The starting design is an 85-residue minibinder that rests its first and fourth helices against a mostly loop surface of a putative ribonucleotide reductase from Carnobacteriaceae. All structures and effects here are computed predictions, judged at the interface rather than measured.

Target sequence: MANKINIIYISLNGNTKYFVECLSEYIEATKDIVVELLNIKDLKGETFPVDEPFVSFLPTYLNGGNGIHTGDKEVLTTRLGDFIVSNANFKFCYGIVGSGNRNFNNQFCLSAKQYAERFGFPLIDVFELRGTQSDVERIANLIINHHEEFLNEL

Starting binder sequence: QNPNFDPDQFFGVLIQLAEDLTPGQIKELKDKYDKFKAEKGTQPISPEEIFDIFVKFVREKGAMTMSDEDLQEVFEELMDYFDNQ

Backbone model:
């Protein structure tokens, strides 16, 4: 049984921060689990070794505009990937949750999919914009399950 | 101006920050950008000009919660990205 969940995320316009705060409140209110949140933006580029399992949340910002043709390179959020690479932190990350806007078609959550491929951890789930309560409840269960599976494989 | 700078790509990243705009408002913003491009003709478009169009529009619609400092950090990070392409 997981007693603590670490969420390491990046949020620019506040939508991801809003979601993970709602998620934290739901988990702590309905489970015997403490949630710790870290917004990588607040680190100002600093990194440190993580000694505990964590899940990451990544909103989607890509170079190029309308999501149809050429904008497949991550922008604005690359500090999360840098943190995950640093100090071999990827060894403790058990998955990623992506967010974005479905109006961008093929670009929807593309950076989170790229992280999953790059680091070898699963794309656990996705949500739109700041998410819904249904998203919060669904993703909470998935994160808890993935965390328990990760602990069993250590 | 940076020869690798693509104003359409720069505008496209900014639109992604505007998640609180409705689809109709996003279309209106795109129309304003297209009009600006037409007025420029063959003259180069600066990142500052595009950013000003974006920020003015989202503030007029009450759709931006980011502070001026946060917006400036975004602008500088995008400039670093496009300067290093």
């Amino acid at each position: 049984m997981a007693n603590k969940i670490n969420i390491i995320y990046i949020s620019l316009n506040g939508n991801t921060k809003y979601f993970v705060e709602c998620l934290s409140e739901y988990i702590e209110a309905t489970k015997d689990i403490v949630v710790e949140l870290l917004n990588i933006k607040d680190l100002k580029g600093e990194t440190f070794p993580v000694d505990e399992p964590f899940v990451s949340f990544l909103p989607t910002y890509l170079n190029g505009g309308n999501g149809i043709h050429t904008g497949d390179k991550e922008v604005l959020t690359t500090r999360l990937g840098d943190f995950i690479v640093s100090n071999a932190n990827f060894k403790f990350c058990y998955g990623i949750v992506g967010s974005g806007n479905r109006n961008f078609n093929n670009q929807f959550c593309l950076s989170a999919k790229q992280y999953a491929e790059r680091f070898g951890f699963p794309l656990i789930d996705v949500f739109e914009l700041r998410g819904t309560q249904s998203d919060v409840e669904r993703i909470a269960n998935l994160i808890i399950n993935h965390h328990e599976e990760f602990l069993n494989e250590l | 101006q940076n020869p690798n700078f693509d104003p359409d790509q720069f505008f496209g990243v900014l639109i992604q920050l505007a998640e609180d705009l409705t689809p109709g408002q996003i279309k209106e913003l795109k129309d304003k950008y297209d009009k600006f491009k037409a007025e420029k003709g063959t003259q180069p478009i600066s990142p500052e000009e595009i950013f000003d169009i974006f920020v003015k529009f989202v503030r007029e619609k009450g759709a931006m919660t980011m502070s001026d400092e946060d917006l400036q950090e975004v602008f500088e990070e995008l400039m670093d990205y496009f300067d290093n392409q």

On binder helix 1, Gln16 lies against target Tyr61 and Phe104, and Leu17 against target Leu12 and Tyr61. The following loop offers Glu19 and Asp20 for polar contacts. On helix 4, Val74 and Leu78 meet target Leu76, Tyr81 meets target Asn63 and Val75, and Asp70 and Glu77 pair with target Lys41 and Arg79, respectively. Residues belong to the binder unless marked as the target's.

## Step 1

Is the I15L/E77D variant predicted to bind more tightly or more loosely than the starting design?

Result: More tightly, and it becomes the current lead. Leu15 only grazes target Phe104, where isoleucine packs, while Asp77 keeps the salt bridge to target Arg79. Glu73 now pairs with target Lys41 and Arg79, and Asp70 loses its bridge. The rearranged charges may explain the gain, but neither substitution is isolated.

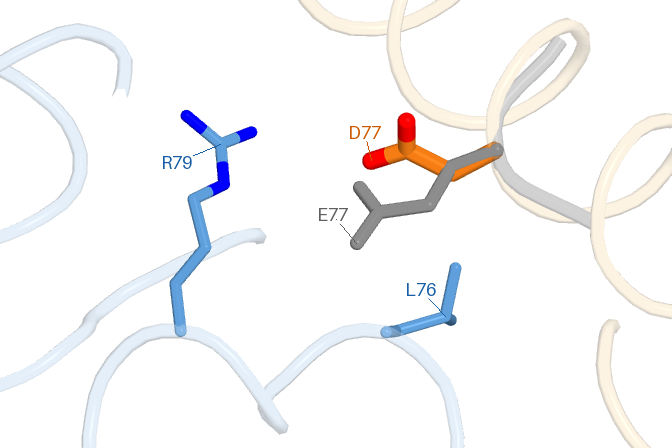
E77D with target Leu76 and Arg79, showing the old side chain in gray, the new one in orange and target residues in blue. Dashes in these pictures mark polar contacts in a single prediction; the text counts only contacts that most of the models share.

## Step 2

Does L15H/Q16Y sacrifice predicted binding strength?

Result: Yes, a great deal, so the lead stands. His15 makes only glancing contacts. Tyr16 reaches target Thr60 and Gln107 but drops glutamine's hydrogen bond to the target Leu62 backbone. Nearby, Leu17 loses target Leu12 and Asn13, and Val13 loses target Leu76. The bulky ring may unseat helix 1, though His15 could share the blame.

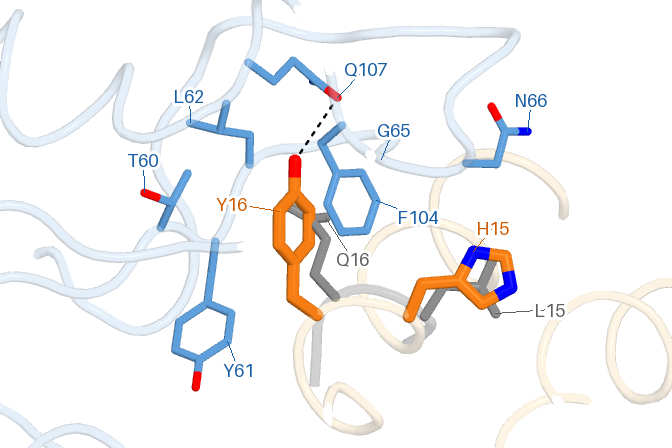
L15H/Q16Y with target residues including Tyr61, Leu62, Phe104 and Gln107.

## Step 3

Does E73D make this a weaker binder in the model?

Result: No, predicted binding is about the same, and Glu73 stays. The shorter aspartate loses the salt bridges to target Lys41 and Arg79, but Asp70 picks up that lysine again. Neighbouring acids seem able to cover for one another.

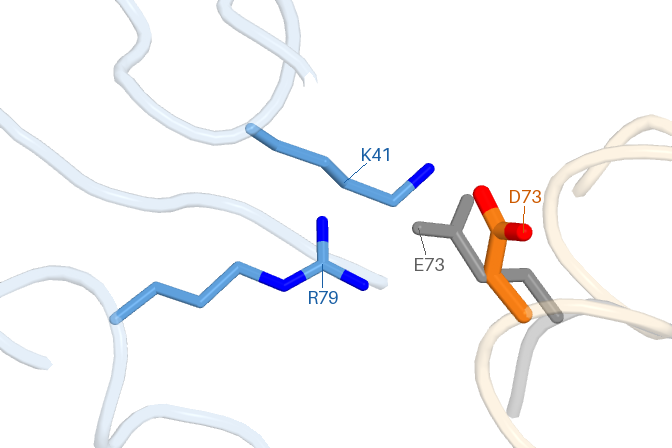
E73D with target Lys41 and Arg79.

## Step 4

Does Q9Y compromise predicted recognition of the target?

Result: Yes, recognition suffers, and Gln9 stays. Glutamine rests against target Gly64, while tyrosine also reaches target Asn63 and His69. The added contacts do not explain the loss.

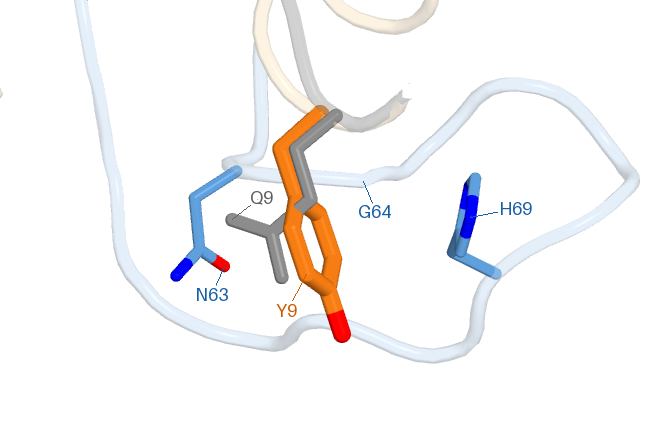
Q9Y with target Asn63, Gly64 and His69.

## Step 5

Is Q16M/E73D expected to bind more tightly or more loosely than the current lead?

Result: Neither; it fares about as well and is not kept. Met16 gives up the hydrogen bond to target Leu62 but fits among target Thr60, Tyr61, Leu62, Phe104 and Gln107. Asp70 again covers for Asp73, and Asp20 gains a hydrogen bond to target Asn15. Since E73D alone is neutral, flexible methionine appears a fair replacement for glutamine.

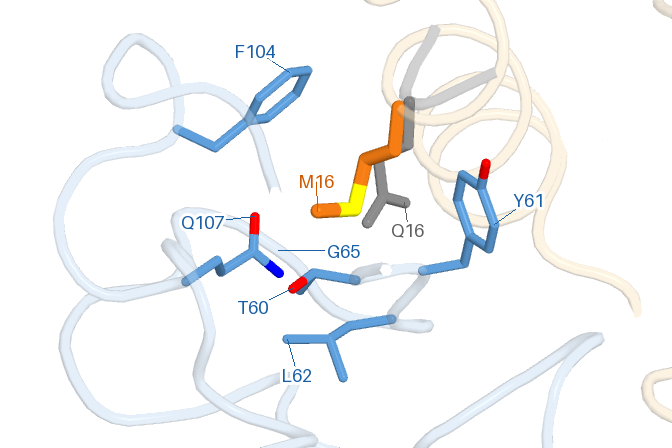
Q16M with target residues including Thr60, Tyr61, Leu62 and Phe104.

## Step 6

Does L17F cost any computed binding strength?

Result: No, strength is roughly preserved, though Leu17 stays. Phenylalanine keeps leucine's contacts with target Leu12, Tyr61 and Leu76, suggesting that this hydrophobic patch has room for a ring. Hydrogen bonds to target Asn13 are lost, while Gln9 gains one to the target Gly64 backbone.

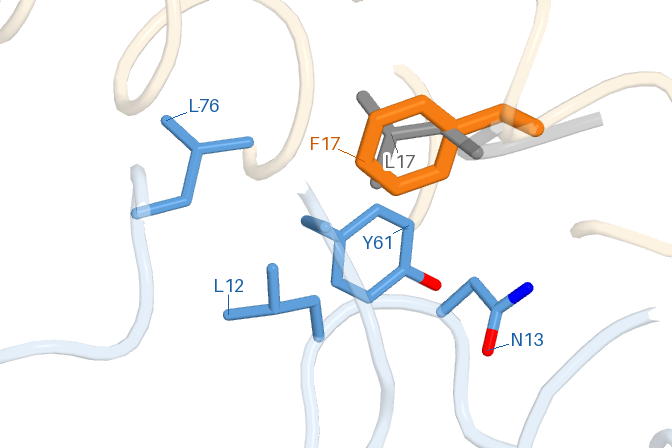
L17F with target Leu12, Asn13, Tyr61 and Leu76.

## Step 7

Is Q16V/E19Y predicted to make the binder weaker?

Result: Yes, far weaker, and it is set aside. In the lead, Gln16 hydrogen-bonds to target Leu62, and Glu19 to target Asn13 and Asn15. The variant cannot be placed reliably on the target, so its contacts and each substitution's share of the damage are unknown.

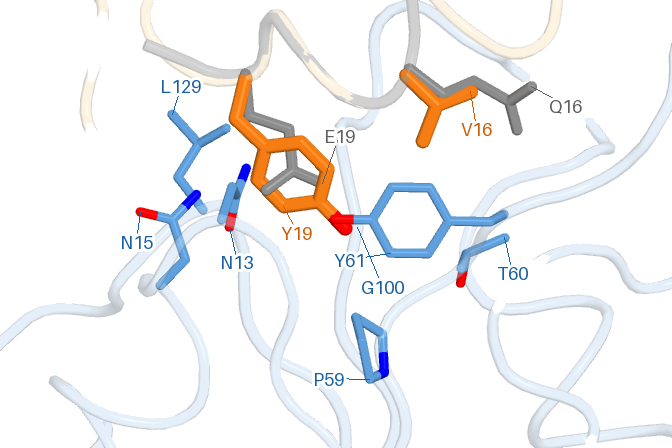
Q16V/E19Y with target residues including Asn13, Asn15, Tyr61 and Leu129.

## Step 8

Does Q9G/M79K impair modelled recognition of the target?

Result: No, recognition is essentially unaffected, and the lead stands. Gly9 gives up glutamine's contact with target Gly64, which seems dispensable in this design. Position 79 has no lasting target contact as either methionine or lysine.

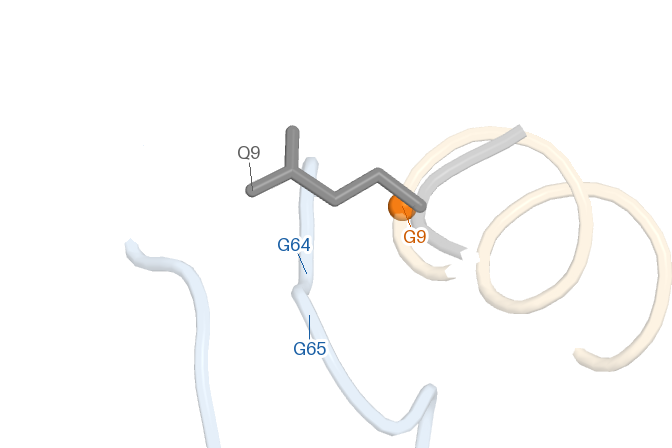
Q9G with target Gly64 and Gly65.

## Step 9

Does L15M/L78I tighten or loosen predicted binding?

Result: Neither; it about matches the lead and is not kept. Met15 loses a faint touch on target Phe104, and Thr65 loses its hydrogen bond to target Asn13. Ile78 meets target Leu76 as leucine does, so the similar side chain probably preserves that hydrophobic contact.

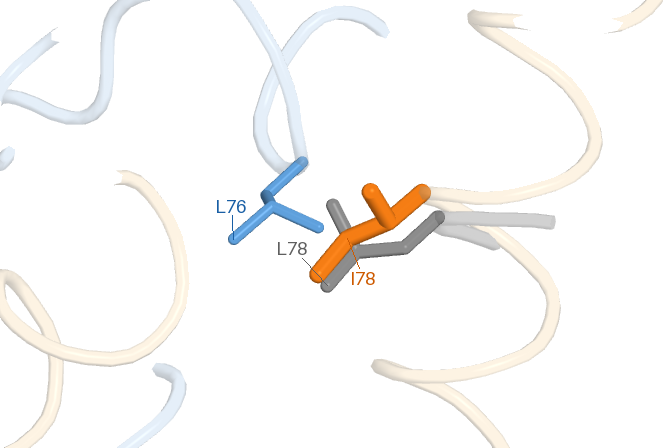
L78I with target Leu76.

## Step 10

Is L15K/L17M expected to sacrifice binding strength?

Result: Yes, strength falls, and the lead stands. Lys15 makes no stable contact. Met17 keeps target Tyr61 but loses target Leu12 and Leu76, along with the backbone hydrogen bond to target Asn13. Poorer filling of this patch is a plausible cause, although the lysine may contribute.

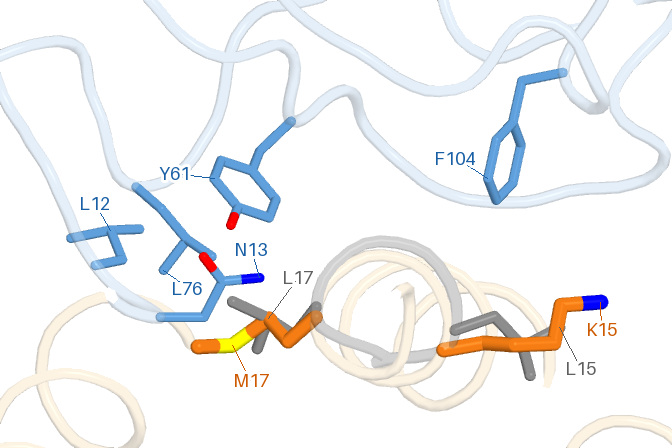
L15K/L17M with target Leu12, Asn13, Tyr61, Leu76 and Phe104.

## Step 11

Does G12N weaken computed binding?

Result: No, it is about unchanged, and Gly12 stays. Glycine brushes target Gly65, and asparagine brushes target Gly64 as well. Val13 loses target Leu76 and Gln16 loses target Gly65, with no evident net cost.

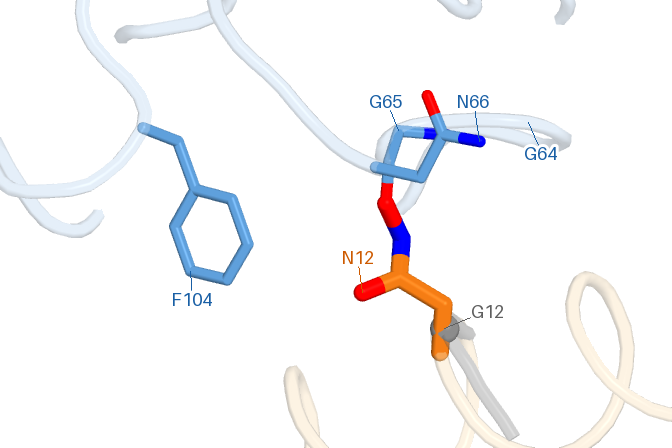
G12N with target Gly64, Gly65, Asn66 and Phe104.

## Step 12

Is E19V/L78V predicted to compromise recognition?

Result: Yes, severely, so neither substitution is kept. Val19 still touches target Leu129, but its side chain cannot make glutamate's hydrogen bonds to target Asn13 and Asn15. Val78 retains target Leu76, while Val13 loses target Val75. The missing polar bonds are a likely cause, though the smaller residue at 78 may also matter.

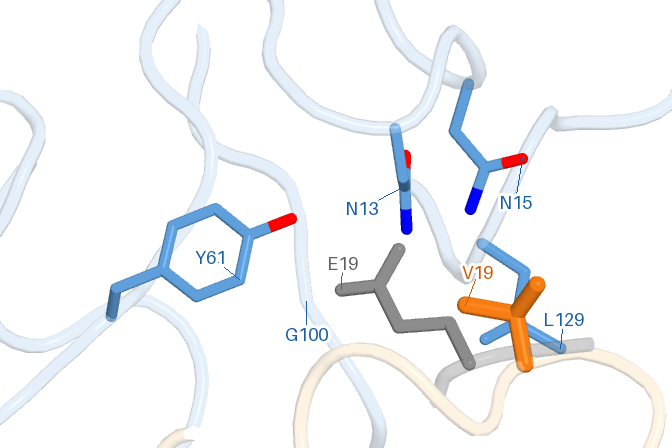
E19V with target residues including Asn13, Asn15 and Leu129.

## Step 13

Is the I26M variant modelled to bind more tightly or more loosely than the current lead?

Result: More tightly, and it takes over as the lead. Neither side chain at this helix 2 position holds a target contact here. Elsewhere, the Glu19 backbone gains a hydrogen bond to target Asn101, Asp20 bonds to target Asn15, and Asp70 pairs with target Lys41. The benefit may be indirect, through better seating of the acidic loop.

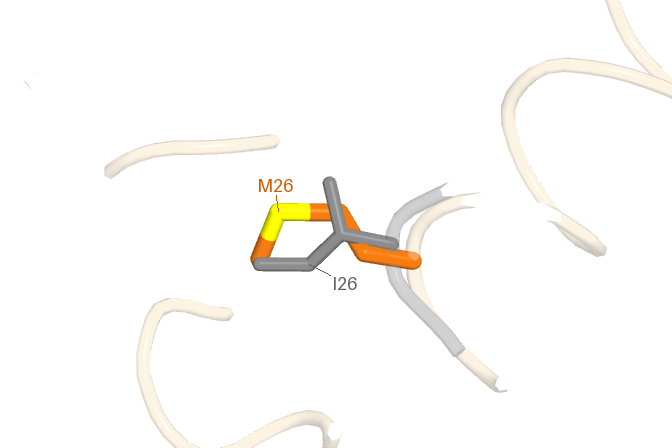
I26M, with no target residue near enough to be drawn.

## Step 14

Does G12S/Y81Q give up predicted binding strength?

Result: Yes, the loss is large, and the lead stands. Gln81 keeps target Val75 and bonds to the target Leu76 backbone, but loses tyrosine's packing and hydrogen bond with target Asn63. Ser12 has no lasting contact, and Glu19 loses target Asn101. The missing ring may be the main cost, but it is not tested alone.

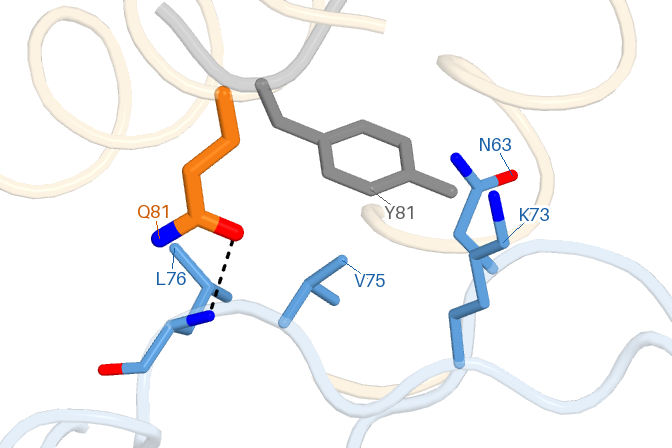
Y81Q with target Asn63, Lys73, Val75 and Leu76.

## Step 15

Is D34N/F54W expected to make this a weaker binder?

Result: No, a stronger one, which becomes the current lead. Position 34 on helix 2 and position 54 on helix 3 make no stable target contact before or after, so the contacts leave this gain unexplained.

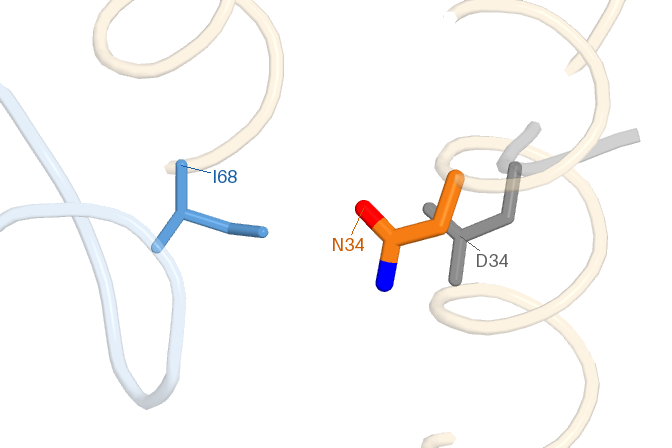
D34N with target Ile68.

## Step 16

Does D8Y/L78I compromise recognition in the model?

Result: No, predicted recognition improves, and both substitutions join the lead. Unlike aspartate, Tyr8 on helix 1 grazes target Gly64 and Gly65. Ile78 reaches target Val75 as well as Leu76, and Gln9 gains packing and a hydrogen bond with target Asn63. Broader hydrophobic contact may help, but L78I brings no gain alongside L15M in step 9, so the credit remains open.

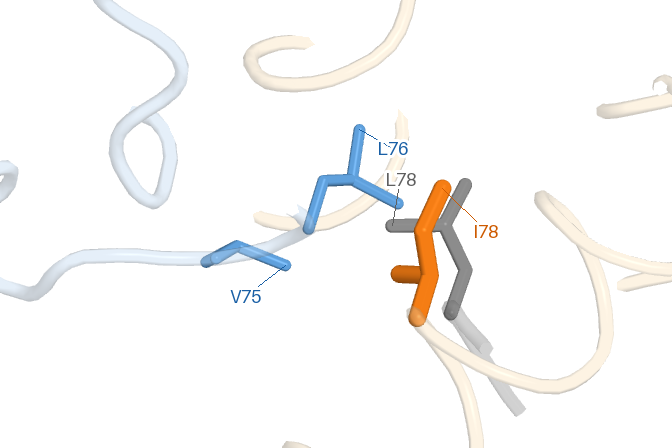
L78I with target Val75 and Leu76.

## Step 17

Does L17K/T65Q make predicted binding tighter or looser?

Result: Far looser, and it is set aside. In the lead, Leu17 lies against target Leu12 and Tyr61, and loop residue Thr65 bonds to the target Asn13 backbone. No trustworthy binding arrangement emerges for the variant. A charge in that hydrophobic patch is probably costly, though Gln65 may also hurt.

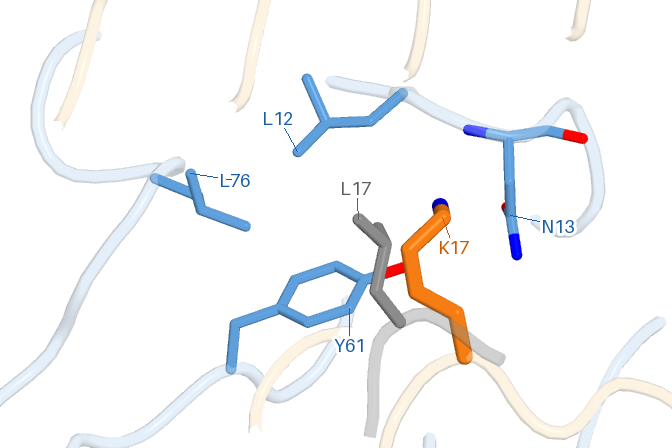
L17K with target Leu12, Asn13, Tyr61 and Leu76.

## Step 18

Does L71F/D77E sacrifice modelled binding strength?

Result: Yes, heavily, and the lead stands. Glu77 keeps the salt bridge to target Arg79, and position 71 has no lasting target contact either way. Asp70 regains target Lys41, but Gln9 loses target Asn63 and Thr65 its bond to target Asn13. Either larger side chain on helix 4 might shift how the binder sits.

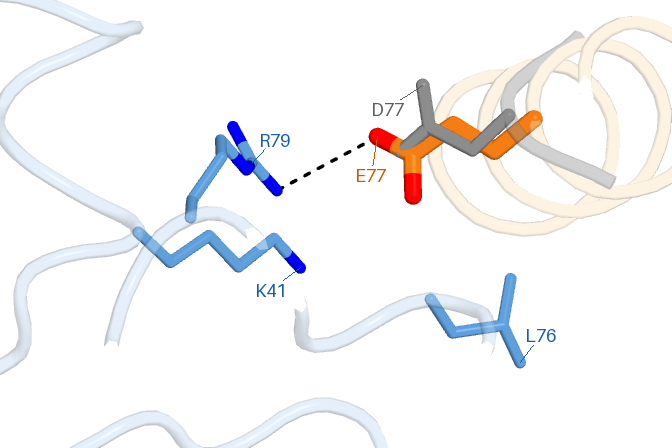
D77E with target Lys41, Leu76 and Arg79.

## Step 19

Is D20G computed to make the binder weaker?

Result: Yes, much weaker, so Asp20 stays. Glycine loses the hydrogen bond to target Asn15, while Glu19 loses target Asn101 and Gln9 loses target Asn63. This lone substitution suggests that aspartate both grips the target and steadies a loop that glycine leaves too flexible.

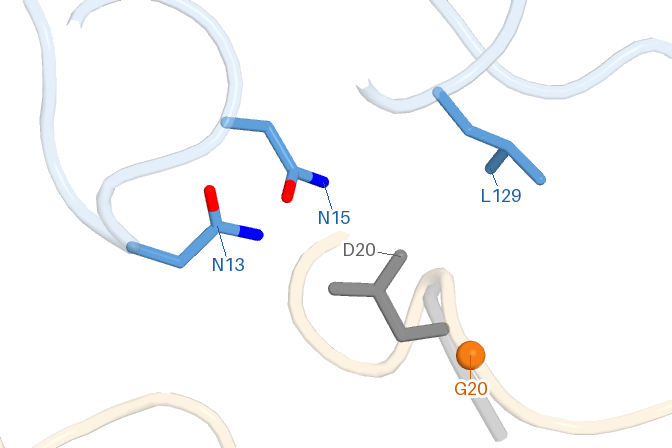
D20G with target Asn13, Asn15 and Leu129.

## The final design

The best design overall is the lead from step 16, carrying D8Y/I15L/I26M/D34N/F54W/E77D/L78I. It is predicted to bind far better than the start, with a confidently modelled interface in which Met26 also meets target Phe104.

Final binder sequence: QNPNFDPYQFFGVLLQLAEDLTPGQMKELKDKYNKFKAEKGTQPISPEEIFDIWVKFVREKGAMTMSDEDLQEVFEDIMDYFDNQ

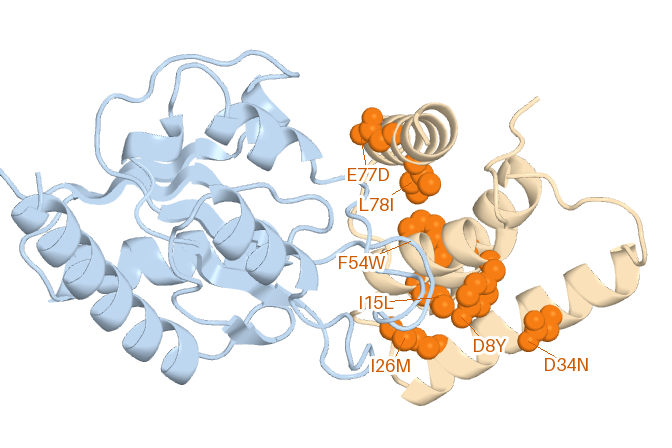
The final complex, with the target in pale blue, the binder in pale orange and side chains that differ from the start as orange spheres.

## What this target wants

On helix 1, the predictions favor leucine or phenylalanine at 17, against target Leu12 and Tyr61, and an unbranched glutamine or methionine at 16, beside target Tyr61 and Phe104. In the following loop they favor Glu19 and Asp20 as hydrogen-bond partners for target Asn15, with the clearest evidence for Asp20. Methionine at 26 helps, and the Asn34/Trp54 pair helps without an evident contact.

On helix 4, they favor isoleucine or leucine at 78 against target Leu76, tyrosine at 81 against target Asn63, and acids facing target Lys41 and Arg79. Position 73 accepts either acid, while the better designs carry aspartate at 77.

The predictions argue against glycine at 20 and tyrosine at 9. With less certainty, because these come in pairs, they also disfavor tyrosine or valine at 16 or 19, lysine or methionine at 17, phenylalanine at 71 and glutamine at 81.